Designing a minibinder against a DUF1840 domain-containing protein

How can a small helical protein grip a surface that mixes oily side chains, charges and exposed backbone? Burying nonpolar groups is favorable, but polar groups that lose their water need new partners. The site on this DUF1840 domain-containing protein from Pseudomonadota poses that problem across strand, loop and helix.

Target sequence: MIITFKSRATADTIMFGDVAKDLLSLMGKAFEPRGIITLEQLPDAIARLREAAERSRAAQRGQPEPDDVDPARAPVPVSLAQRAVPLIEQLERSLRASQPVIWES

Starting binder, 94 residues: GEEEEEEEEYSERARMIARGMYSRASRFLRSIDPEAAKMLKIIYEKYKGKGPLRLIEAMYNLARQFAGEDEKDQEILRAIEYDIEVLEEEEEEQ

Predicted structure:
Amino acid sequence: MIITFKSRATADTIMFGDVAKDLLSLMGKAFEPRGIITLEQLPDAIARLREAAERSRAAQRGQPEPDDVDPARAPVPVSLAQRAVPLIEQLERSLRASQPVIWES
Amino acid sequence: GEEEEEEEEYSERARMIARGMYSRASRFLRSIDPEAAKMLKIIYEKYKGKGPLRLIEAMYNLARQFAGEDEKDQEILRAIEYDIEVLEEEEEEQ
């Protein structure tokens, strides 16, 4: 499932549904096939995503090595913080341009 | 004269730039995550009719989700950024 985040201020940000679900939840949004992050909601959404990204990086630094987790079968995943980068920028640019951000599948 | 009107929208050069970058970005993403390369293909098919600038910008935002600090990753991002600037110039002229 693919979710597209759109704004008149920016290019589209497209991501897998699983990642989009996590990011929407962090922003206080239900995972729906489409929705809107209003101009009023953008500052809080940005703050929440930035905070979650910081916690993800900090947890990565303090996390003990999961040596019992079949490491030969699990490639190193890209962190949620990194996956969120273009969306955070899209939200920030949209806020500066006074544009909402919508998403759809 | 030349109908410079909204510039028919896309030159052959602009389309070739976007297609060439798609091939390069596809190879890059396949080396990181085959599902990301599949998403890039979906982006290409969805956006090729909306114009090379919109297409390459969408590819850029996908690549940024996966590009790390390695020189190869940064090289791809810079190449896409450069192509965006080229396409912006061409759209204004044409």

All structures and binding effects described here are calculated, not measured. Each step mutates the binder and compares the result with the reference, the best design so far.

Step 1. Problem: What does Y82R, in the binder's fourth helix, do? Solution: Computed binding goes up, and this design becomes the reference. Neither Tyr82 nor Arg82 keeps a steady contact with the target, so the contacts do not explain the gain.

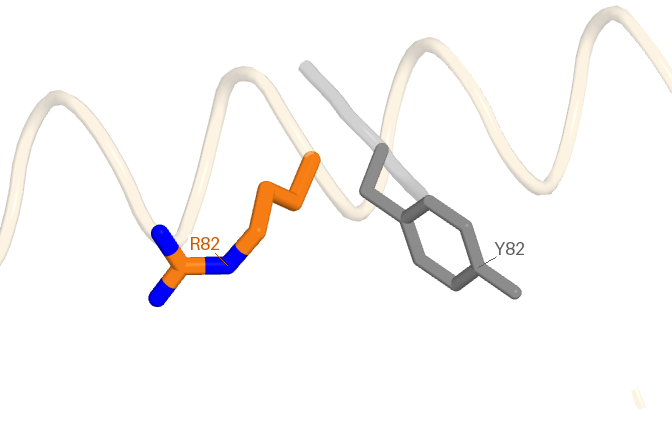
Y82R, with no target residue near enough to draw; close-ups show the old side chain in gray, the new in orange and target residues in blue. In every panel, a dashed line is a polar contact in that particular model; the description keeps to bonds found in a majority of the models.

Step 2. Problem: How does F66W, in the third helix, fare? Solution: Predicted binding is weaker, so Phe66 stays. Both rings rest against target Arg83, and the backbone of Trp66 adds a hydrogen bond to target Gln82. The larger ring may fit less comfortably, though the contacts show no clear cause.

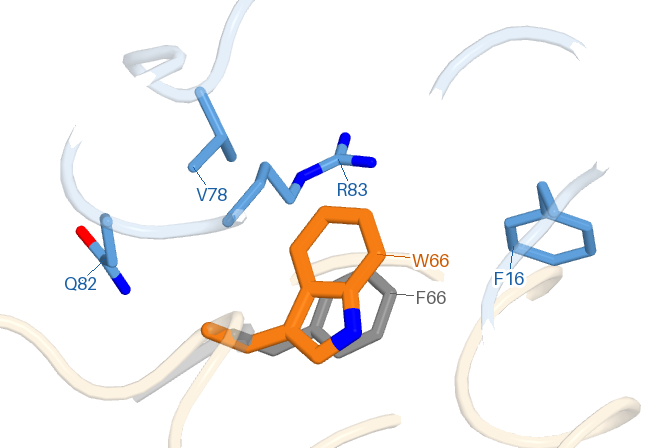
F66W with target Phe16, Val78, Gln82 and Arg83.

Step 3. Problem: What happens when N61F and R64K enter the third helix together? Solution: Computed binding drops sharply, and the pair is discarded. In the reference, Asn61 hydrogen-bonds to the backbone of target Asp12, Arg64 forms a salt bridge with target Glu89, and both touch target Pro86. The mutant cannot be placed reliably on the target, and this step cannot divide the blame.

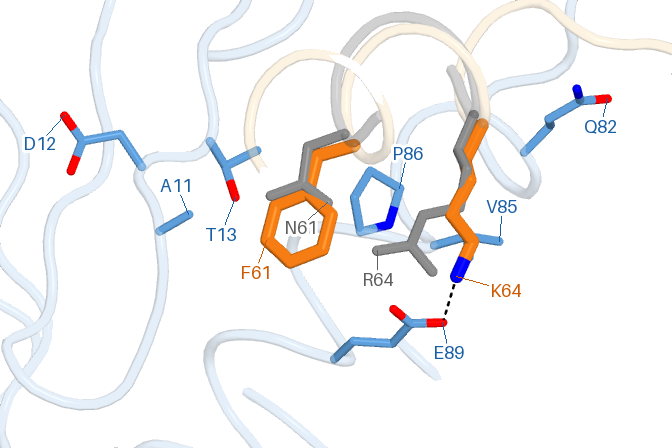
N61F and R64K with target Asp12, Thr13, Pro86 and Glu89.

Step 4. Problem: What comes of the loop mutations E3L and A67L? Solution: They are predicted to weaken binding and are not kept. Position 3 has no lasting target contact either way. The backbones of binder Ala67 and Arg64 lose their hydrogen bonds to target Gln82, which Leu67 only grazes. Added bulk may disturb this turn, but neither mutation is tested alone.

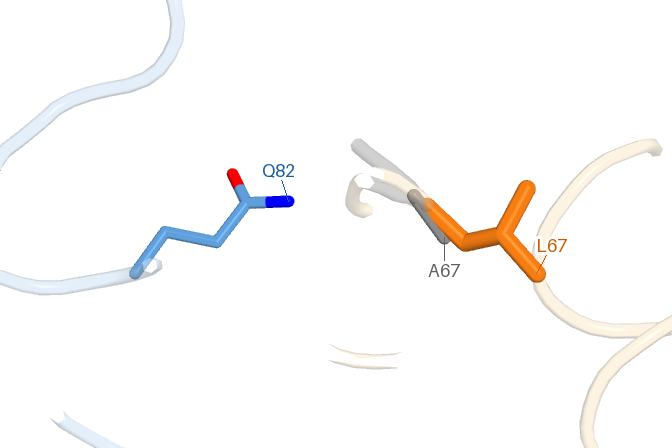
A67L with target Gln82.

Step 5. Problem: How does the binder respond to E3W with M39W, in the second helix? Solution: Computed binding goes down, and the reference stands. Met39 nestles against target Ile2, Ile14, Met15 and Phe16, whereas Trp39 reaches only Phe16. Binder Leu62 replaces Glu35 against Phe16, and Arg64 loses its backbone bond to target Gln82. The rigid ring probably fits this patch poorly, although Trp3, with no steady target contact, could also contribute.

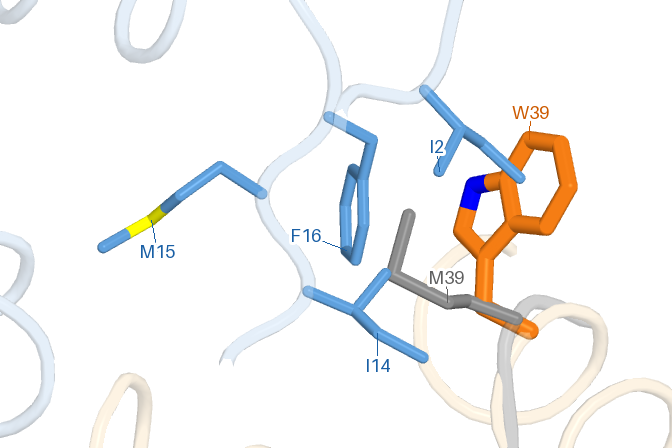
M39W with target Ile2, Ile14, Met15 and Phe16.

Step 6. Problem: What is the effect of A58Q, in the third helix? Solution: Predicted binding is much weaker, so Ala58 remains. Alanine just brushes target Asp12, while glutamine hydrogen-bonds to its backbone and presses against both Asp12 and Ile14. The added contacts do not account for the loss; perhaps the longer side chain crowds a close-fitting spot.

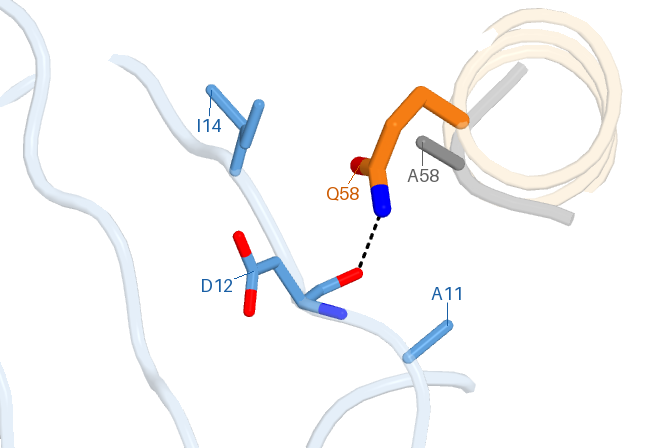
A58Q with target Ala11, Asp12 and Ile14.

Step 7. Problem: How does A67E, just after the third helix, compare? Solution: Computed binding falls, and Ala67 is retained. Glu67 leans on target Gln82 but lacks alanine's backbone hydrogen bond to it. Leu67 lost that bond too, suggesting that a small residue helps the loop present its backbone.

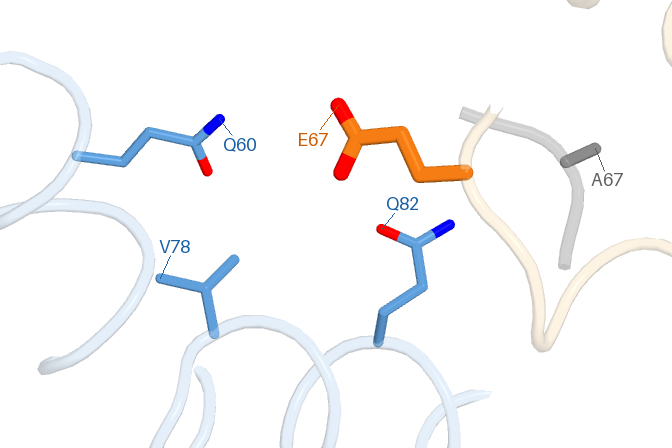
A67E with target Gln60, Val78 and Gln82.

Step 8. Problem: What follows from Q65E, in the third helix? Solution: The mutation is predicted to weaken binding greatly and is dropped. Gln65 hydrogen-bonds to the backbone of target Ile14 and to Arg83, while lying against Met15, Arg83 and Pro86. With glutamate, no dependable bound arrangement emerges. Its shape is similar, but it lacks the amide's hydrogen-bond donor and carries a charge that is costly to bury.

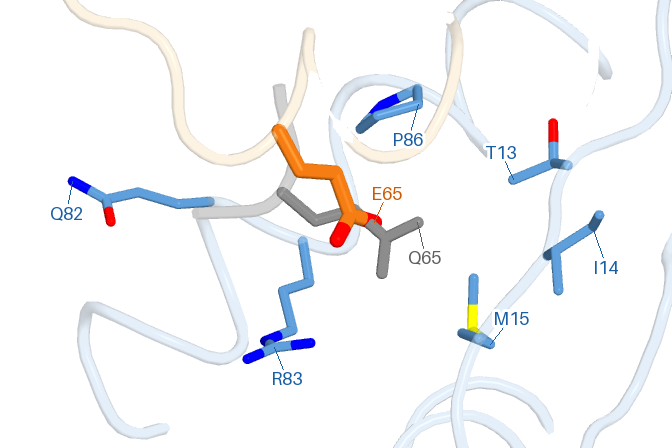
Q65E with target Ile14, Met15, Arg83 and Pro86.

Step 9. Problem: What does N61I do? Solution: Predicted binding is weaker, so Asn61 stays. Ile61 touches target Thr13 but gives up the hydrogen bond to the Asp12 backbone and the contact with Pro86. Binder Glu57 also leaves target Ala11. A hydrocarbon side chain seems a poor substitute where the target's backbone offers a polar partner.

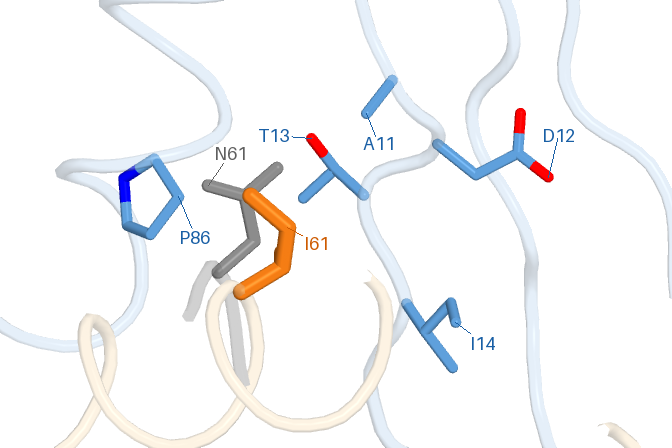
N61I with target Ala11, Asp12, Thr13 and Pro86.

Step 10. Problem: What about N61F on its own? Solution: Computed binding goes down steeply, leaving the reference unchanged. As in step 3, the binder's position becomes uncertain, so N61F suffices for that loss and the effect of R64K remains unknown. Like isoleucine, phenylalanine cannot make asparagine's bond to target Asp12, and its greater bulk may explain the heavier penalty.

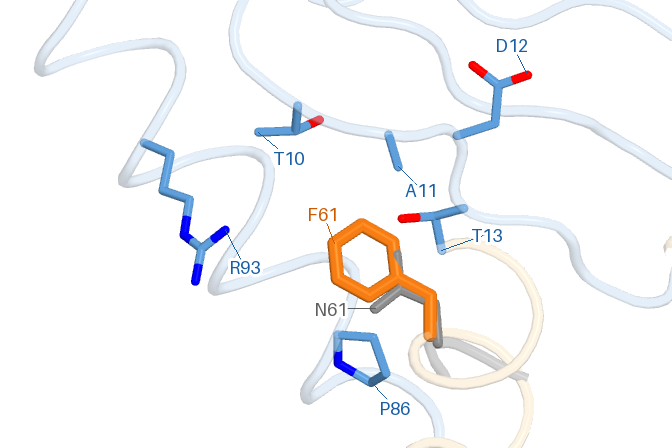
N61F with target Ala11, Asp12, Thr13 and Pro86.

Step 11. Problem: How does M39L fare? Solution: It is predicted to strengthen binding and joins Y82R in the reference. Leu39 keeps methionine's contacts with target Ile2, Ile14, Met15 and Phe16. Leucine is similar in size but less flexible and well suited to helices, so it may fill the same nonpolar space at a lower cost in lost motion.

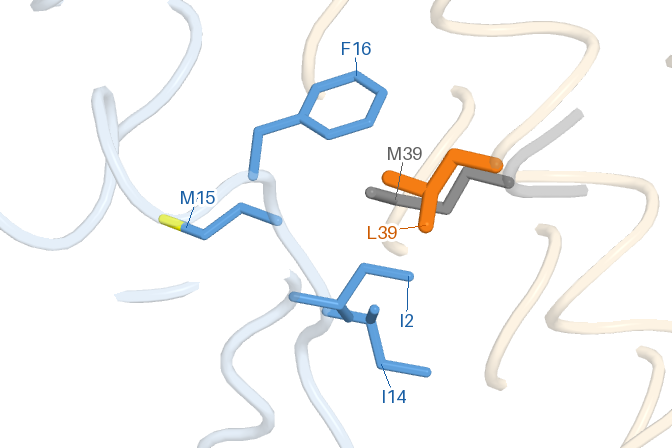
M39L with target Ile2, Ile14, Met15 and Phe16.

Step 12. Problem: What results from pairing E8T, in the opening loop, with F66Y? Solution: Predicted binding is stronger, and both mutations enter the reference. Position 8 makes no persistent target contact before or after. Tyr66 preserves the ring's packing against target Arg83 and adds a hydrogen bond to it. The new hydroxyl is a plausible cause, but its contribution cannot be separated from that of Thr8.

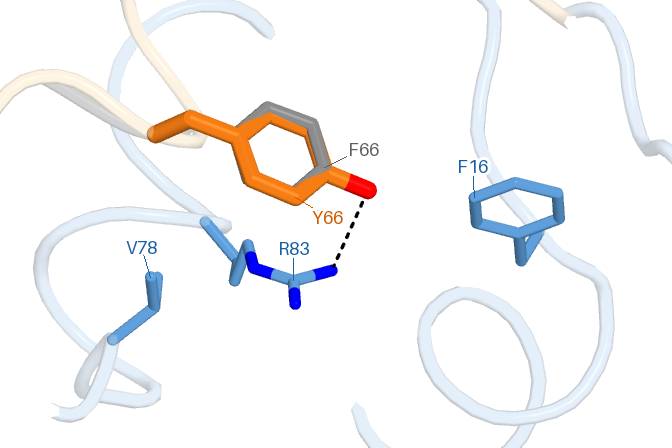
F66Y with target Phe16, Val78 and Arg83, the old binder overlaid on the new pose.

Step 13. Problem: What happens with Q65M? Solution: Computed binding falls a long way, so Gln65 is kept. Met65 still lies against target Met15, Arg83 and Pro86, but the bond to the Ile14 backbone disappears, and its own backbone bonds to target Gln82 instead of Arg83. Together with Q65E, this suggests that the neutral amide matters beyond the space it fills.

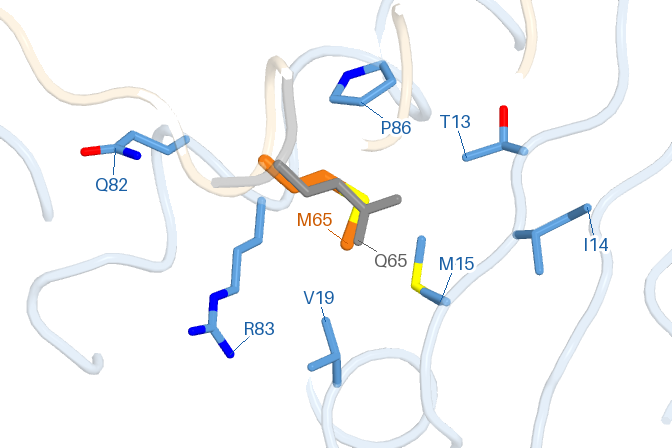
Q65M with target Ile14, Met15, Gln82, Arg83 and Pro86.

Step 14. Problem: How does L39Y compare with the reference? Solution: Predicted binding is far weaker, and Leu39 stays. Tyr39 loses target Ile2, Ile14 and Met15, keeping only Phe16, which binder Ile42, Ile43 and Leu62 now also touch. The resemblance to Trp39 suggests that a large aromatic ring cannot settle into this patch and shifts the surrounding packing.

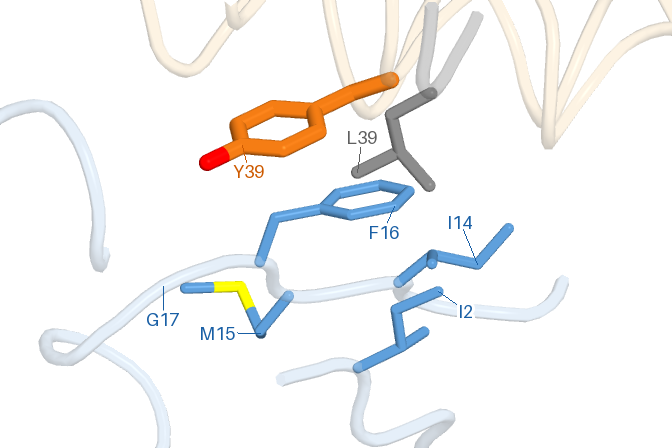
L39Y with target Ile2, Ile14, Met15 and Phe16.

Step 15. Problem: What does Q65M do alongside I76V, in the fourth helix? Solution: The pair is predicted to weaken binding substantially and is set aside. Met65 retains its packing but lacks the hydrogen bonds to target Ile14 and Arg83. Neither Ile76 nor Val76 steadily touches the target, and Q65M alone already brings a large loss.

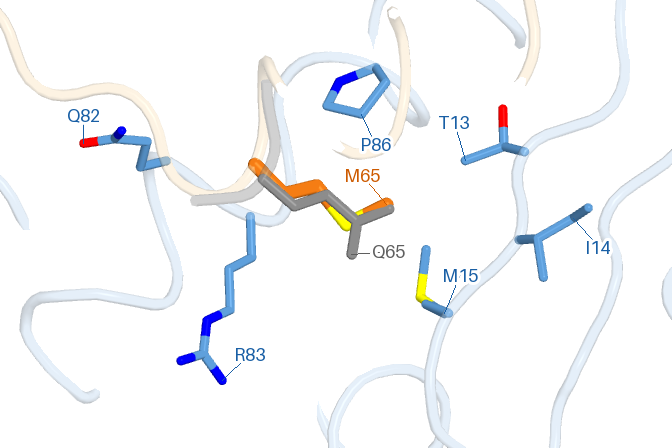
Q65M, from the I76V pairing, with target Ile14, Met15, Arg83 and Pro86.

Step 16. Problem: And Q65M with V86E, also in the fourth helix? Solution: Computed binding again goes down heavily, and the reference holds. Met65 shows the same packing and missing bonds, while binder position 86 has no stable target contact as valine or glutamate. The shared Q65M is the likely cause.

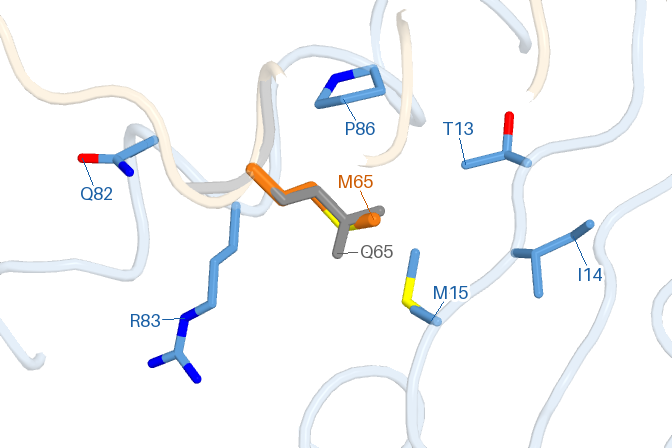
Q65M, from the V86E pairing, with target Ile14, Met15, Arg83 and Pro86.

The best design comes from step 12 and carries E8T, M39L, F66Y and Y82R. Its predicted binding is much stronger than the starting binder's, and its interface is modelled with confidence.

Final sequence: GEEEEEETEYSERARMIARGMYSRASRFLRSIDPEAAKLLKIIYEKYKGKGPLRLIEAMYNLARQYAGEDEKDQEILRAIERDIEVLEEEEEEQ

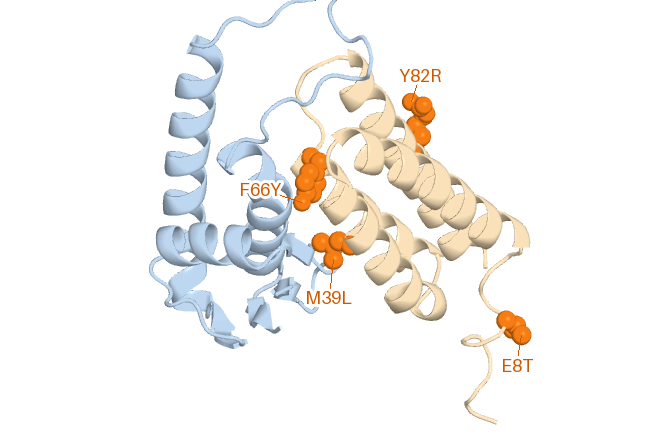
The final complex, with the target pale blue, the binder pale orange and side chains that differ from the start as orange spheres.

What does this target want from a binder? The predictions favor a medium-sized aliphatic side chain at binder position 39, with leucine the best tried, against target Ile2, Ile14, Met15 and Phe16. They favor neutral amides, Asn61 and Gln65, to bond with the backbone of target Asp12 and Ile14. Tyrosine at 66 appears to suit target Arg83, though it is tested only with Thr8. Alanine is preferred at 58 and at 67, where the binder's backbone meets target Gln82. Arg82 on the binder is favored for reasons the contacts leave open.

Binder Glu35, Ile42, Ile43, Tyr47, Glu57 and Arg64 complete the interface, including the salt bridge from Arg64 to target Glu89, but none is varied alone. The predictions argue against large aromatics at 39, hydrophobic replacements at 61, glutamate or methionine at 65, tryptophan at 66, and longer side chains at 58 or 67, even where these add a contact.